Side-chain changes in a nanobody against PhzB 2

The site on phenazine biosynthesis protein PhzB 2, from Actinomycetes, posed a problem of mixed chemistry. Its helices and neighbouring loops and strands set nonpolar side chains beside charged ones, so a binder had to cover greasy surface without stranding polar groups away from water. The binder was a 121-residue nanobody, numbered sequentially along its chain and not by an antibody scheme. All structures and outcomes were computed, not measured.

Target sequence: MWNDDHTELRRKNRATVEKYMNTTGQDRLKRHLLFTDDGIGGLWTNDTGKPIAIHGKDRLAAHAVWSLECFPDWVWTNIRIFETDDPNFFWVECDGVGAIRFPGYPEGQYENHFLHSFELADGLIRRQREFMNPFEQLRALGIPVPQVRREGIPT

Starting nanobody: QVQLQESGGGLVQPGSSLRLSCAASGFTFSKYPMAWVRQAPGKGPEWVSSIFSNGSFTWYATSVKGRFSISRDNPSKTLYLQMNSLRPEDSAVYYCARPDPWDGDPFDGYRGQGTQVTVSS

Predicted starting complex, target first:
């Protein structure tokens, strides 16, 4: 009986994406093990317009400690994983909720809507990208966000 | 002005212990997570250990787990690294780091001038 290598590769890669999205609590300290040695993770949307990219498994391990303190009870919810024509590329739509505790800011309750992309190499993440609305994070930190006037939007 | 000053390095024999200290000033020390990083000659920088802002949680690189212990004293604004069972491969300049507060990267955050640890070959 033949197994399609693309089918098995896609299944292996999907299992890694599922494990990433379902990692919670102190298990987040080991999430870097899902990456290649030179793997990249991070936030592609923020207020600066430049990605915050964490390069390499060791830096991802250090980042996880910071993340655990700053987002101590973070959870992903409403997780939907989308396969693509490329067995090494996935999209994930989800929501997220939890406390946010950045140094120098009041503690807040943060929730947002997310897209994640995952580039895989043989069951390991080569690059993970997080996309979200940065205004929701700023509001959760108590940082003023300018209002855009909606009346008179050109059509 | 953020200042971090490491001390306690030296030349020791394999199997020895050392205690590194880092005096912090210019920021509210108790609100920031802290880290130790190290760099050996001809190598890229290496993360060693991290500690929560309140000291309640610590984590270590695999290469030092079980031998090194990070701690902090928030009233005295001091970070520590107790290094036991030292090996020649631990020889490096050790830096006290305040990770970037927005992404937690100890390599792109603020660090001191470092303290040299040399374990004799």

Each variant was built on, and compared with, the best design so far, called the incumbent.

1. Grafting W102F onto the starting design improved its predicted grip on the target. In CDR3, the third binding loop, the tryptophan had lain against target F102, Y105, L141 and I143, whereas phenylalanine kept only the two aromatic partners. The smaller ring may have fitted more comfortably, though the contacts alone did not explain the gain. The change was carried forward.

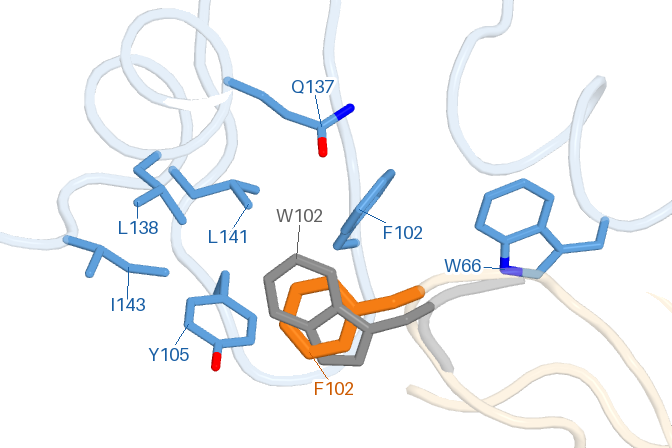
W102F, with the old side chain gray, the new one orange and target residues, including F102, Y105, L141 and I143, blue. Dashes in these pictures mark polar contacts in a single prediction; some don't hold up in repeat predictions, and the text doesn't count them.

2. With S53I on the binder, predicted affinity fell far below the incumbent's. This CDR2 serine had hydrogen-bonded to target E69 through both backbone and side chain, and the variant could not be placed reliably on the target. Replacing a small hydroxyl with a branched hydrocarbon probably deprived the carboxylate of a partner and crowded it.

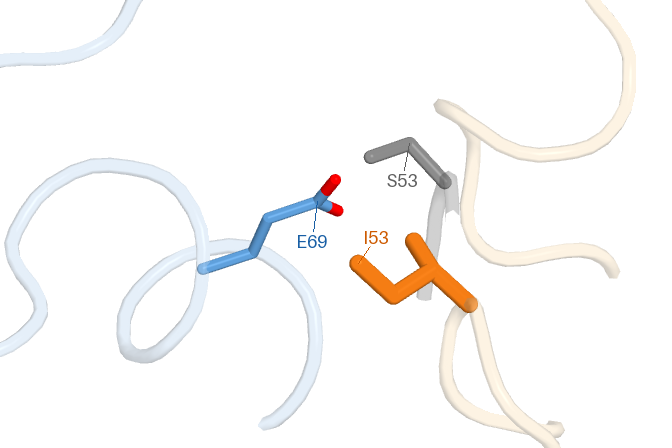
S53I beside target E69.

3. In silico, the Y32F variant's affinity was on par with the incumbent's. Either ring at this CDR1 position rested on target P103, suggesting that the hydroxyl added little. The incumbent kept its tyrosine.

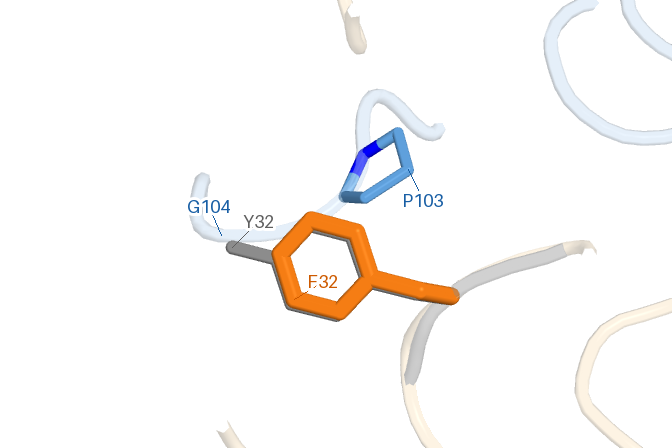
Y32F with target P103 and G104.

4. The modelled interface for P99V+D103T was better than the incumbent's. In CDR3, P99 had made no steady contact, while valine reached target W66. Threonine preserved the aspartate's packing against target I52 and its backbone hydrogen bond to target H63. The added nonpolar contact was a plausible benefit, but neither change was tested alone, so neither could take the credit. Both were carried forward.

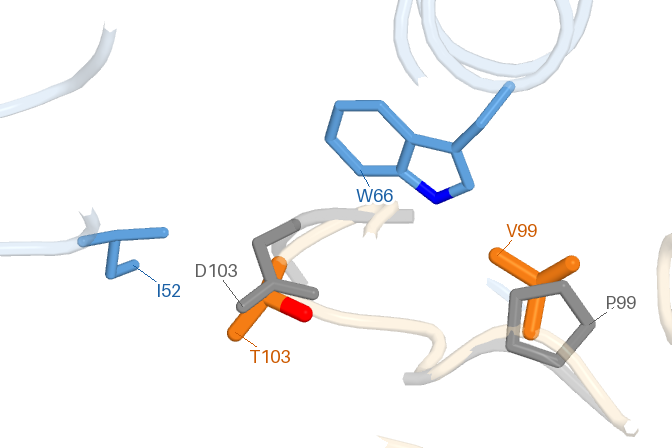
P99V+D103T with target I52 and W66.

5. Compared with the incumbent, the binder carrying Y32M+S53H showed a large loss of predicted affinity. The original residues had engaged target P103 and E69, respectively, and the variant yielded no trustworthy bound structure. The result echoed the earlier loss of binder S53, although the methionine could also have contributed. Both changes were dropped.

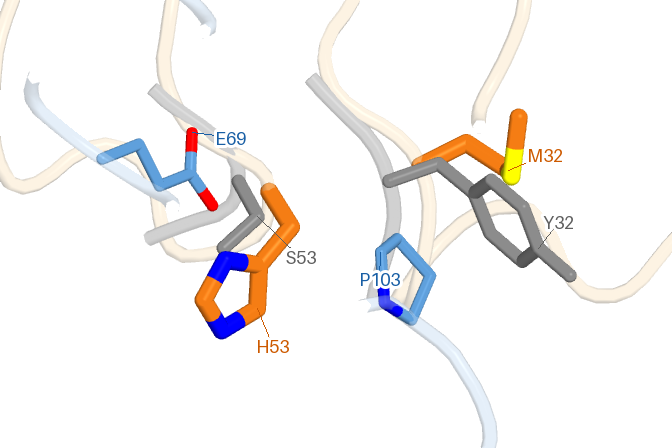
Y32M+S53H with target E69 and P103.

6. The computed effect of K31F on binding was strongly detrimental. The CDR1 lysine had only grazed target P103. Phenylalanine settled against target G104, while binder F102 lost its contact with target Y105. Accommodating the ring may have shifted how the binder met this target loop, a reminder that a new contact can carry a cost elsewhere. Lysine stayed.

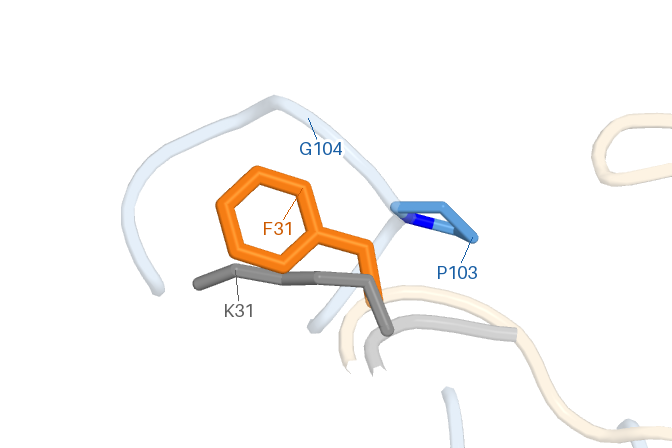
K31F with target P103 and G104.

7. Introducing P33L into the incumbent greatly strengthened its predicted grip. The CDR1 proline had scarcely reached target W66 and E69, but leucine packed against both and against target V65. The longer aliphatic side chain probably filled spare room along the helix and buried more nonpolar surface. This variant became the incumbent.

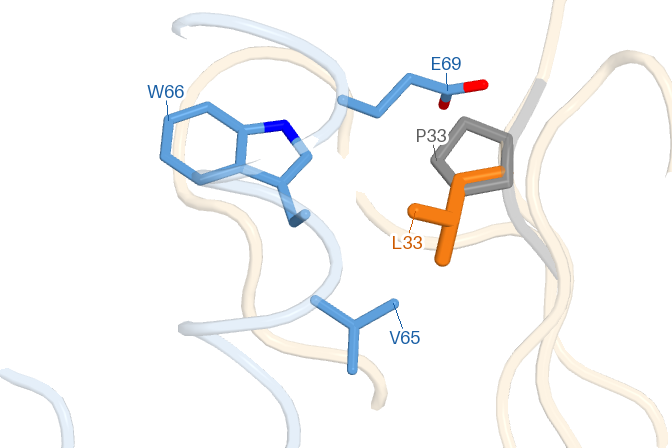
P33L with target V65, W66 and E69.

8. With F52N, expected affinity dropped sharply relative to the incumbent. The CDR2 ring had covered target V65, L68 and E69. Asparagine traded that packing for a hydrogen bond to E69, and binder S53 lost its backbone bond to the same glutamate. One polar contact apparently could not replace a broad nonpolar face, and the change was discarded.

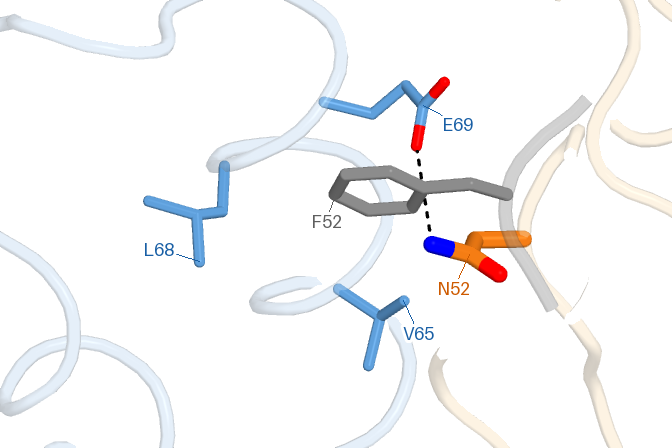
F52N with target V65, L68 and E69.

9. The F57I variant's computed affinity roughly matched the incumbent's. This CDR2 position switched partners from target L29 to Q26. Binder W59 gained a hydrogen bond to the backbone of target L29 and packing against target K30, while binder D105 lost contact with target I54. Gains and losses seemed to cancel, and phenylalanine was retained.

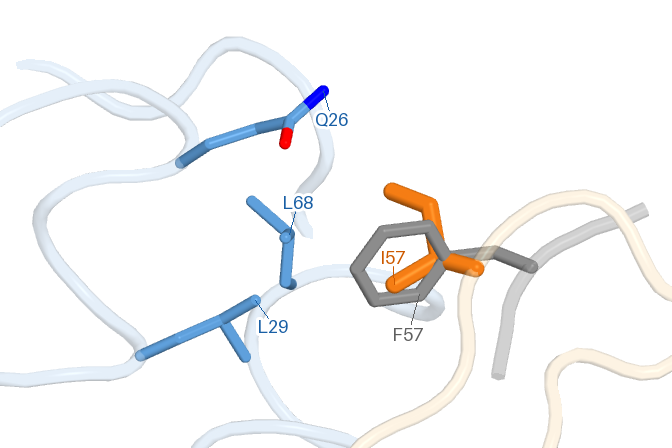
F57I with target Q26, L29 and L68.

10. The predicted interface for F52R+P106L was far worse than the incumbent's. Binder F52 had lain across target V65, L68 and E69, and P106 in CDR3 against target A62, but no dependable arrangement emerged for the variant. A charge on a largely nonpolar patch, a disturbed CDR3, or both could have been responsible. Neither change was kept.

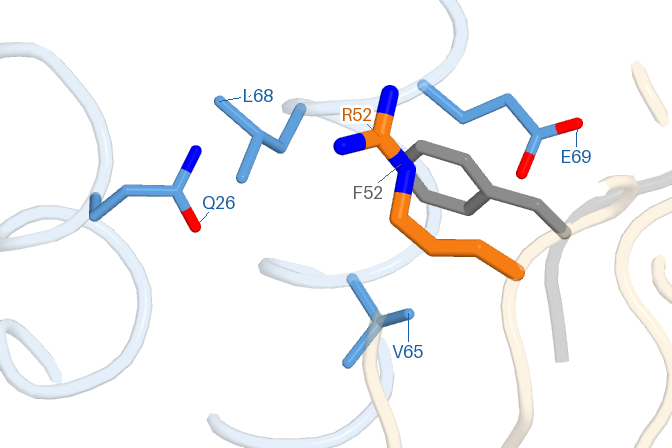
F52R with target Q26, V65, L68 and E69.

11. Against the incumbent, the binder carrying P101Y showed essentially no change in predicted affinity. Tyrosine kept this CDR3 position's backbone hydrogen bond to target W66 and its contact with target P103. It added packing against target W66, C70 and F102 and a hydrogen bond to E69, while binder F102 reached target L141. Why these additions brought no benefit was not evident from the contacts. Proline remained.

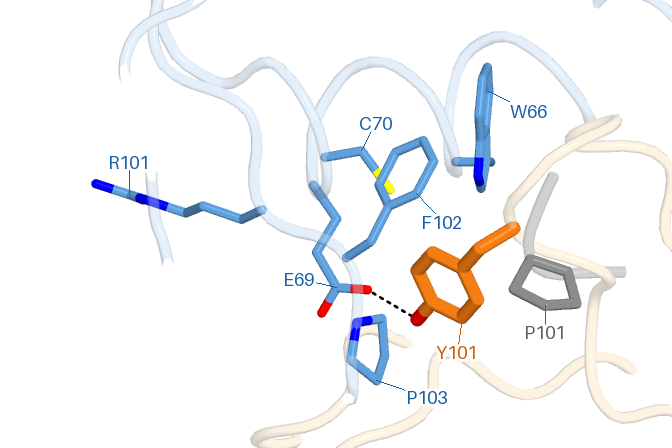
P101Y with target W66, E69, C70, F102 and P103.

12. The modelled effect of F52Y+F57I on binding was detrimental. Tyrosine preserved the ring's packing and added a hydrogen bond to the backbone of target E69. Isoleucine only brushed target Q26, L29 and L68, and binder W59 again gained its contacts with target L29 and K30. Because F57I alone had been neutral, the cost probably came from the added hydroxyl or from the combination. The pair was set aside.

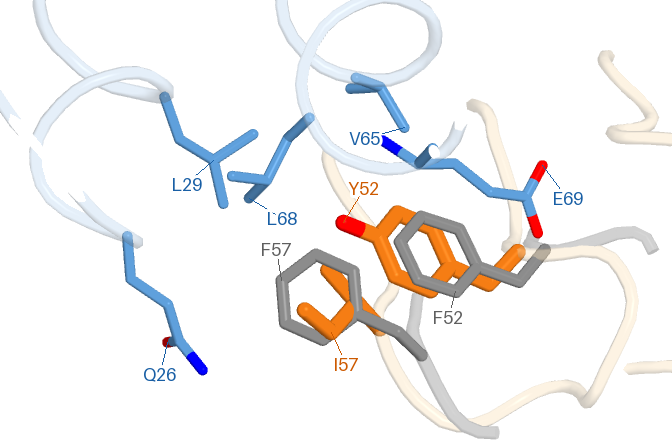
F52Y+F57I with target Q26, L29, V65, L68 and E69.

13. Grafting D100W onto the incumbent loosened its predicted grip. Both residues at this CDR3 position made only glancing contact with target W66, so the contacts left the loss unexplained. The aspartate, which was kept, may have supported the loop's shape or suited the solvent better.

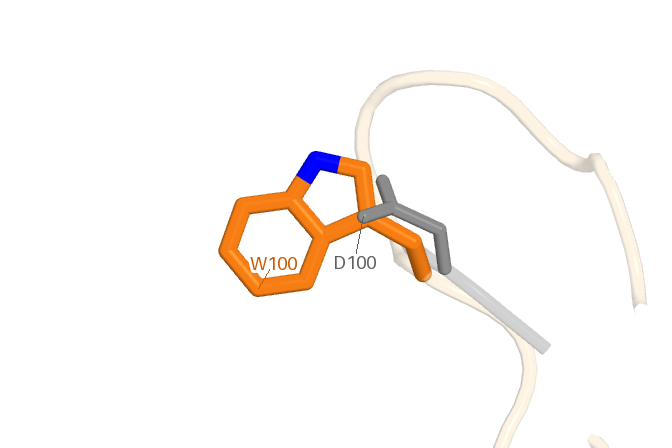
D100W, with no target residue near enough to be drawn.

14. With P101V on the binder, predicted affinity stayed about level with the incumbent's. Valine retained the backbone hydrogen bond to target W66 and the contact with target P103, and also met target F102. All three residues tried here shared the first two interactions, which may have mattered more than side-chain identity. The incumbent stood.

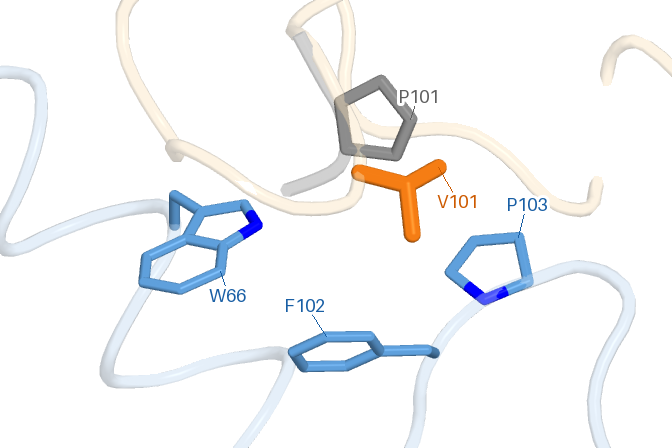
P101V with target W66, F102 and P103.

15. In silico, the F52H variant's affinity declined steeply from the incumbent's. Histidine still lay against target L68 and E69, but exchanged packing on target V65 for a hydrogen bond to its backbone. Binder V99 also lost contact with target W66. A smaller, more polar ring seemed a poor match for this patch, and phenylalanine stayed.

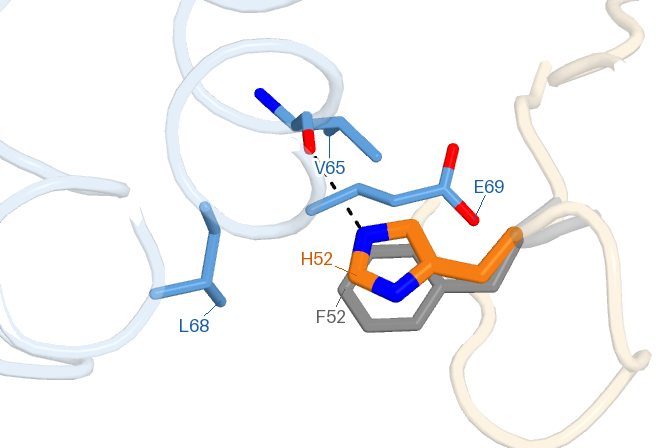
F52H with target V65, L68 and E69.

16. The computed interface for F107Y was about equal to the incumbent's. Both rings at this CDR3 position leaned on target R59, as aromatic faces often do with arginine, and the hydroxyl found no new partner. The change was not adopted.

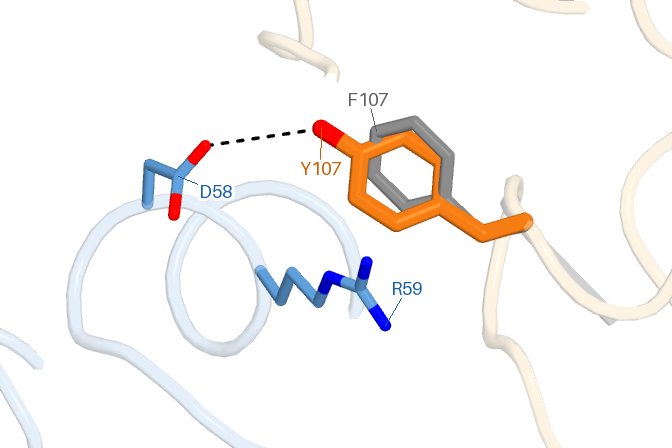
F107Y with target D58 and R59.

The best design overall was variant 7, which carried P33L+P99V+W102F+D103T. It had a confidently modelled interface and was predicted to bind far better than the starting nanobody.

Final sequence: QVQLQESGGGLVQPGSSLRLSCAASGFTFSKYLMAWVRQAPGKGPEWVSSIFSNGSFTWYATSVKGRFSISRDNPSKTLYLQMNSLRPEDSAVYYCARVDPFTGDPFDGYRGQGTQVTVSS

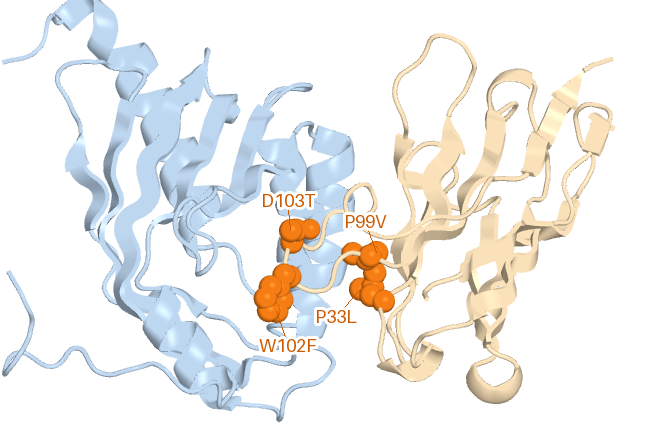
The whole final complex, with the target pale blue, the binder pale orange and the side chains that differ from the start as orange spheres.

Taken together, the predictions favored nonpolar cover for the target helix bearing V65, W66, L68 and E69, supplied by binder L33 and F52, with the small, polar S53 hydrogen-bonding to the glutamate. In CDR3 they favored V99 and T103 as a pair, and phenylalanine over tryptophan at position 102, facing target F102 and Y105. Binder W47 and W59 supplied further packing and D105 a salt bridge to target R59, though none of these was varied. Binder positions 32, 57, 101 and 107 each tolerated the single changes tried without gaining from them.

The predictions argued against more polar residues at binder position 52, bulkier ones at 53, and large aromatics in place of K31 or D100. Extra contacts alone were a poor guide, and the largest predicted gain came from a modest hydrophobic side chain that reached the helix while leaving neighbouring interactions intact.